Design review of a minibinder against Oceanobacillus mutator MutT protein

The binder covers a surface of Oceanobacillus mutator MutT protein made of three parts: a turn between strands, where charged residues and glycines flank a leucine; a largely nonpolar patch around a histidine and a proline; and a stretch near the C-terminus bearing lysine and arginine.

Target sequence: MNINYHFWNFVVIVDSHNNILLLERNKGDLDGYVPPGGKVEFPETFEESAKREVYEETGLILDQLELVSISGYINEQKREQFVYLDYFSNDFSGEVIKAGTEGRCLWHPVDRLDELLIHPDIKVRIQHILAKDSFEYQIYWNERKNKPSERRLTVNHRQ

Starting binder, 94 residues: SPDEVTDESVQEELVDQFMRQFRKFLERYAANGGSLESESDDEDGVRVNPDMTPEEIAEAMFKKFKKIFEEPGFMQDFDEVWKKVRRRVRREFG

All structures and outcomes here are computed rather than measured, with each edit's effect judged from a prediction of the interface.

1. F69N is predicted to bind worse than the start, which remains the working design. Phe69, in the binder's second helix, lies against the target's Val34, Leu117, Ile118 and His119, whereas asparagine reaches only His119. A small polar amide probably covers this mostly nonpolar patch less well than an aromatic ring.

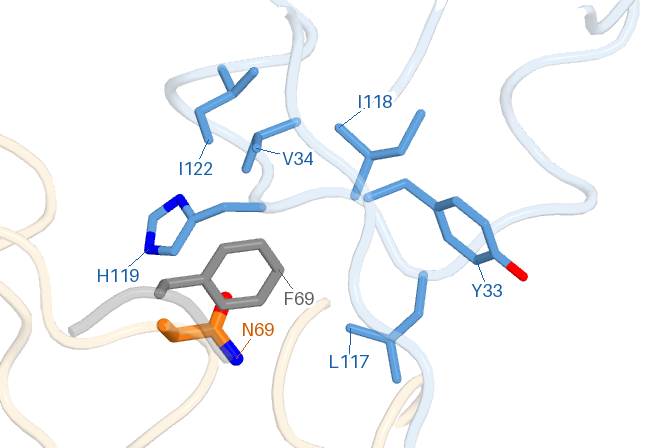
F69N is shown with the old side chain in gray, the new one in orange, and target residues including Val34, Leu117 and His119 in blue. Throughout, dashed lines are the polar contacts of just the one model drawn; only those that persist from model to model count as bonds in the text.

2. I68E also gives a poorer predicted binder. Ile68, in the same helix, rests on the target's Leu30 and Gly32. Glutamate still touches Leu30 and forms hydrogen bonds to the target's Asn26 and Gly32 backbone, but these may not repay the cost of partly burying a charge.

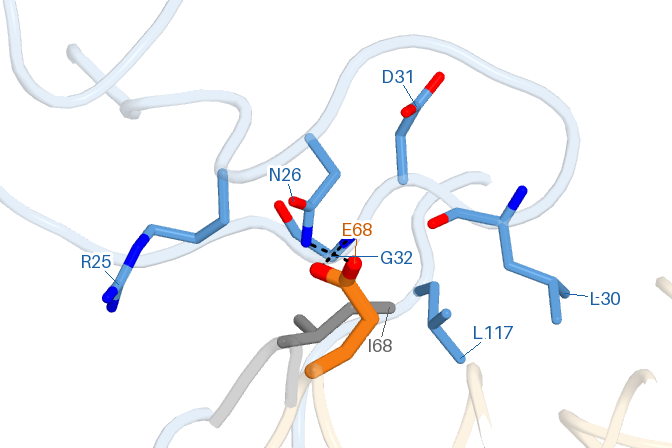
I68E is shown with target residues Asn26, Leu30 and Gly32.

3. R20A leaves predicted binding about the same and is not kept. Arg20, in the binder's first helix, only grazes the target's Asp114, and alanine makes no lasting contact, so there appears to be little to lose.

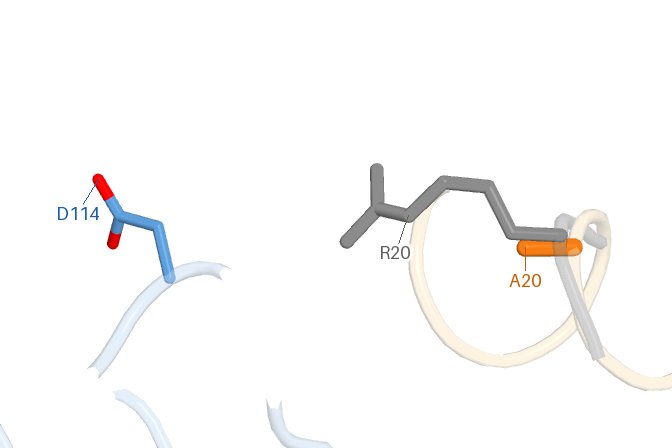
R20A is shown with the target's Asp114.

4. With Q21F+D44Y+F69L+P72V, the variant is predicted to bind worse. The binder's Leu69 retains the target's Leu117 and His119 but loses Val34 and Ile118, while loop position 72 shifts from the target's Trp8 to Val34. The new Phe21 adds the target's Leu117 to its Leu30 contact, and the new Tyr44 finds no stable partner. Losing the ring at 69 is a plausible cause, given variant 1, but these edits cannot be separated.

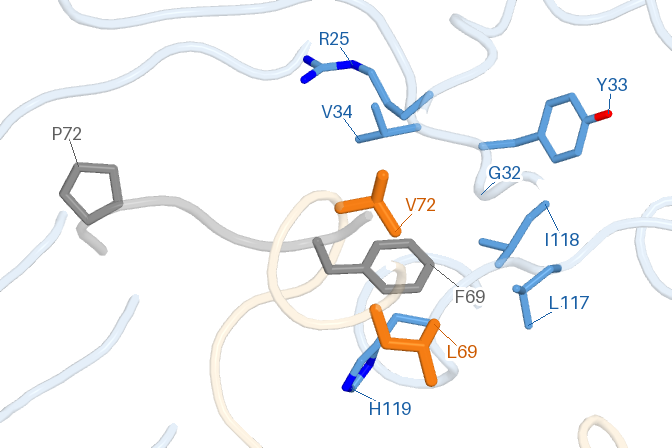
F69L+P72V is shown with target residues Val34, Leu117, Ile118 and His119.

5. K64Q is predicted to bind better and becomes the working design. Lys64, in the binder's second helix, merely brushes the target's Lys27 and Leu30. Glutamine settles against the target's Lys27, Gly28 and Asp29, hydrogen bonding to both the backbone and side chain of Asp29. A neutral amide plausibly suits this turn because it supplies hydrogen bonds without placing another positive charge near Lys27.

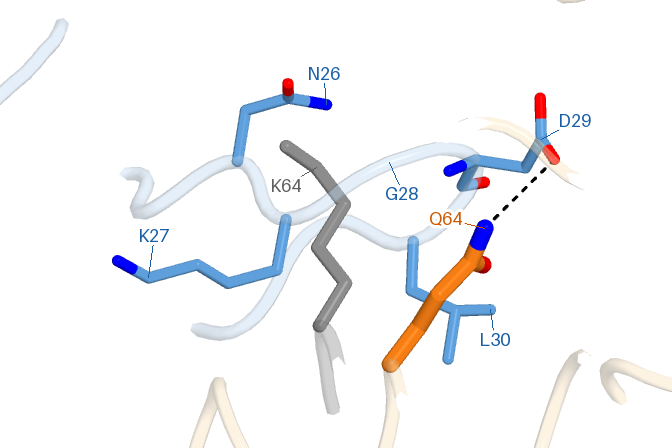
K64Q is shown with target residues Lys27, Gly28, Asp29 and Leu30.

6. Q21E+I68L+F74M+D77N yields a better predicted binder, and all four edits join the working design. In the loop after the binder's second helix, Phe74 touches only the target's Ile122, while the flexible Met74 also reaches Val34 and His119 and hydrogen bonds to the latter through its backbone. The binder's Asn77 keeps aspartate's contact with the target's Lys147 and adds hydrogen bonds to the backbone of Lys145 and Asn146. That same Lys147 gains a salt bridge from the binder's Glu80. Positions 21 and 68 keep their partners, which suggests a better-seated loop as the cause, though no edit is tested alone.

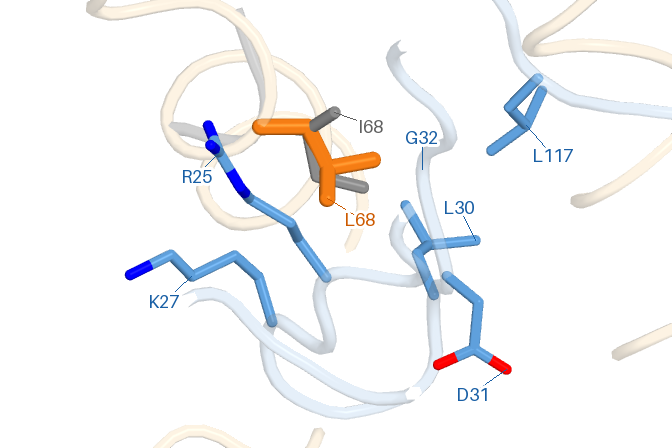
I68L is shown with target residues Lys27, Leu30, Asp31 and Gly32.

7. F69K is predicted to bind far worse. In the working design Phe69 contacts only the target's His119, and lysine touches both Leu117 and His119, so these contacts alone do not explain the drop. A charge against the nonpolar patch is probably costly. Farther away, the binder's Asp3 and Asp7 lose packing against the target's Val155 and Arg151, respectively.

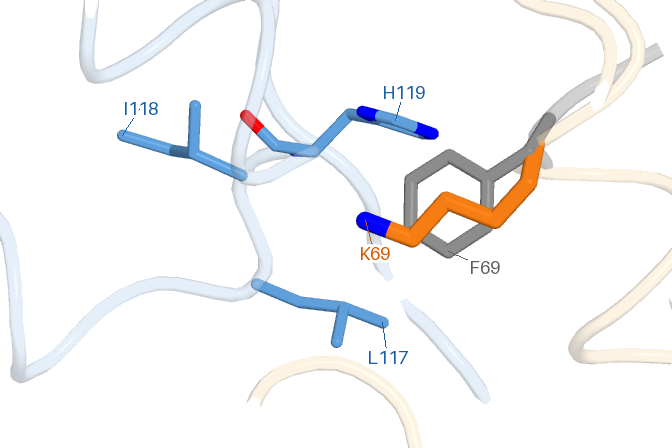
F69K is shown with target residues Leu117, Ile118 and His119.

8. V5E+E13S+Q76L+N77D makes a poorer predicted binder. Glutamate replaces the binder's Val5 against the target's nonpolar Val124, and serine at 13 gives up a salt bridge to the target's Lys123. Aspartate at 77 loses the hydrogen bonds to the target backbone, perhaps because its side chain cannot donate them. Any of these could outweigh the contact that the new Leu76 makes with the target's His119.

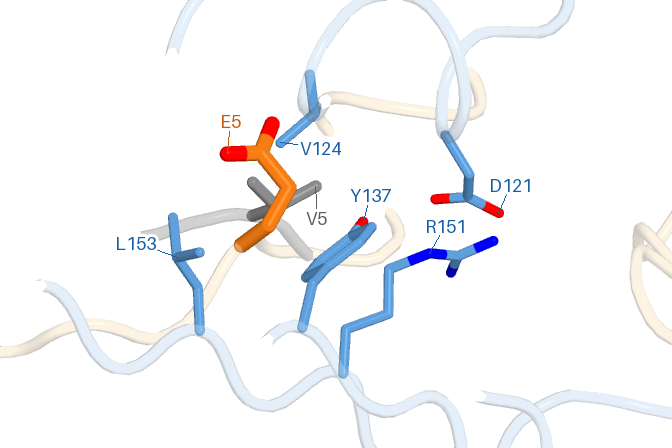
V5E is shown with target residues Val124, Tyr137 and Arg151.

9. T6Q+D7V+Q64G+F69Y is predicted to bind worse. Glycine at 64 removes the hydrogen bonds to the target's Asp29, and valine at 7 trades a salt bridge with the target's Arg151 for contact with Leu153. Tyrosine at 69 stays on the target's His119, while position 6 has little contact either way. The lost polar interactions are likely, though unproven, causes.

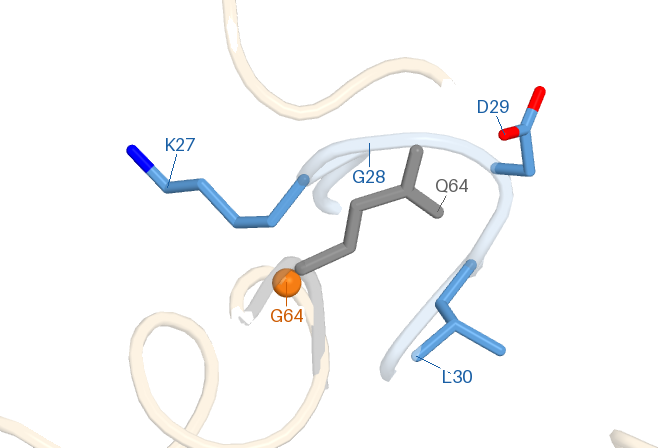
Q64G is shown with target residues Lys27, Gly28, Asp29 and Leu30.

10. After V5I+Q64K+M74F+M75Q, predicted binding is essentially unchanged, and the working design stands. Isoleucine at 5 keeps valine's contacts with the target's Val124 and Arg151. The reversions at 64 and 74 give up their hydrogen bonds to the target's Asp29 and His119, while the binder's Gln75 stays on the target's Trp141 and gains bonds to its Asn75 and Glu143. Gains and losses may cancel.

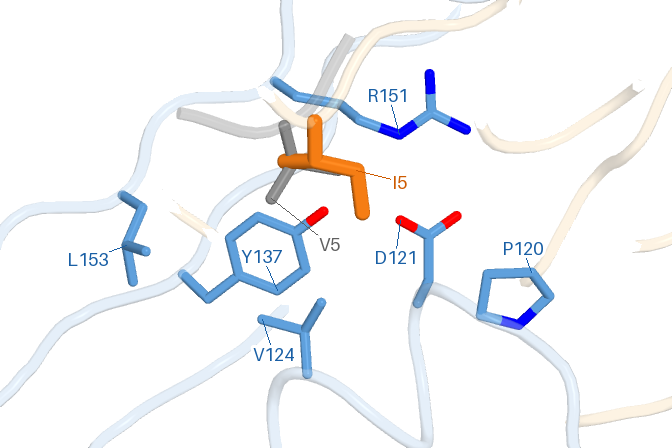
V5I is shown with target residues Val124 and Arg151.

11. L14Q+E21M+S38N+L68K produces a far poorer predicted binder. Lysine replaces the binder's Leu68 against the target's Leu30, gaining backbone hydrogen bonds and a salt bridge to the target's Asp31. Glutamine at 14 stays on the target's Pro120 and adds a bond to His119; position 21 keeps its partners and 38 has none. As in variant 2, new polar bonds may fail to make up for lost nonpolar side chains, though no single edit can be blamed.

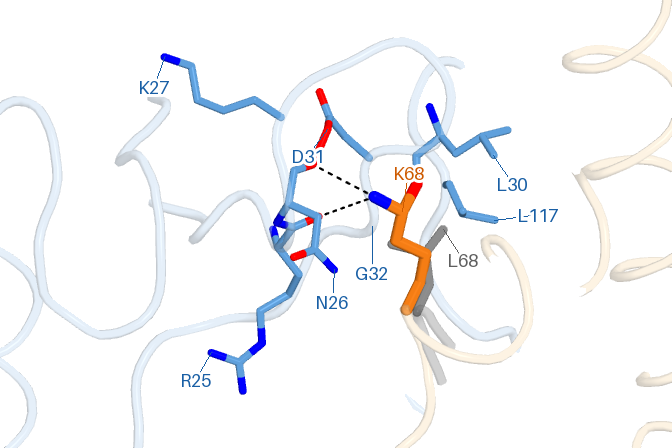
L68K is shown with target residues Asn26, Leu30, Asp31 and Leu117.

12. V5Y+E13V+Q64Y+E71K is predicted to bind about as well as the working design and is not adopted. Tyrosine at 5 extends valine's contacts to the target's Leu153, and the charge reversal at 71 swaps a salt bridge with the target's Arg25 for one with Glu102. Positions 13 and 64 lose their polar links to the target's Lys123 and Asp29 but retain some packing. Added contacts may offset those losses.

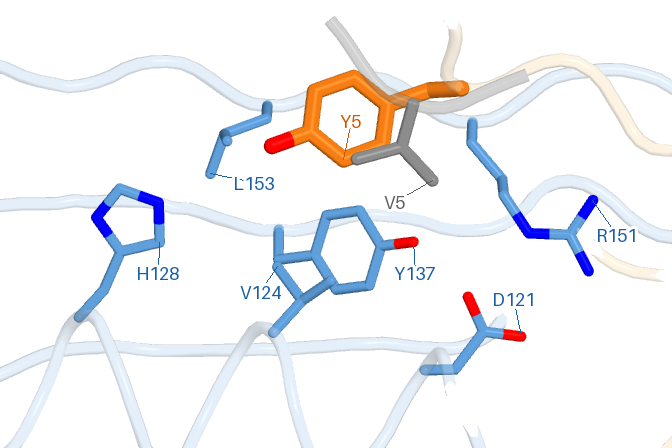
V5Y is shown with target residues Val124, Arg151 and Leu153.

13. L68V makes little difference to predicted binding, so leucine stays. The shorter valine keeps the target's Lys27 and Leu30 but no longer reaches Asp31 or Gly32. Nonpolar character seems to matter more here than size.

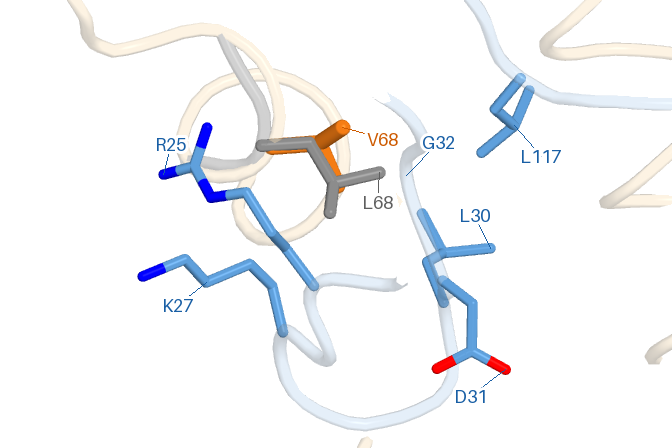
L68V is shown with target residues Lys27, Leu30, Asp31 and Gly32.

14. The E13N+Q17R+M74R+E80R variant is predicted to bind far worse. The complex cannot be modelled reliably, so its new contacts are unknown. The edits replace the binder's salt-bridge partners for the target's Lys123 and Lys147, a glutamine bonded to the target's Ile118 backbone, and the methionine on the nonpolar patch. Charge repulsion and lost packing are both possible causes.

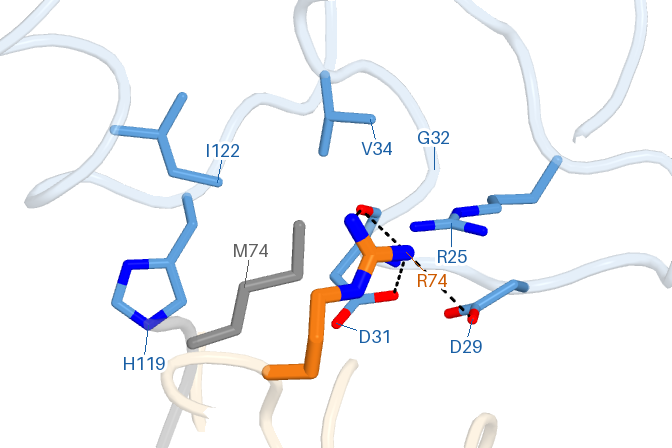
M74R is shown with target residues Val34, His119 and Ile122.

15. V46I gives a comparable predicted binder and is not carried forward. Both residues at this loop position hydrogen bond to the target's Asp29 through the binder's backbone, which probably explains why a slightly larger side chain matters little.

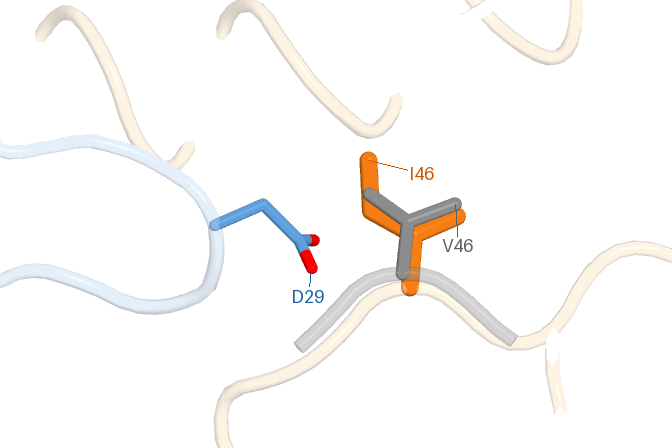
V46I is shown with the target's Asp29.

The best design overall is variant 6, which carries Q21E+K64Q+I68L+F74M+D77N and is predicted to bind far better than the start.

Final sequence: SPDEVTDESVQEELVDQFMREFRKFLERYAANGGSLESESDDEDGVRVNPDMTPEEIAEAMFKQFKKLFEEPGMMQNFDEVWKKVRRRVRREFG

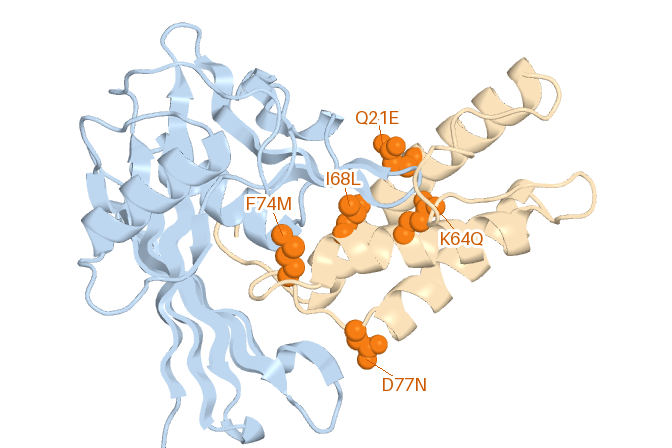
The final complex is shown with the target in pale blue, the binder in pale orange, and side chains that differ from the start as orange spheres.

The predictions favor a nonpolar center with polar bonds around it. On the binder, that means phenylalanine at 69 against the target's His119 patch and an aliphatic side chain at 68 against the target's Leu30. Glutamine at 64, bonded to the target's Asp29, is the only edit predicted to improve binding on its own, although lysine and tyrosine are tolerated alongside other changes. Methionine at 74 and asparagine at 77 are favored as part of a group.

With less certainty, the predictions favor keeping positions 5 and 14 hydrophobic, and keeping acids at 7, 13 and 80 opposite the target's Arg151, Lys123 and Lys147. They disfavor charge at 68 and a small polar or charged side chain at 69, even when the replacement makes additional contacts.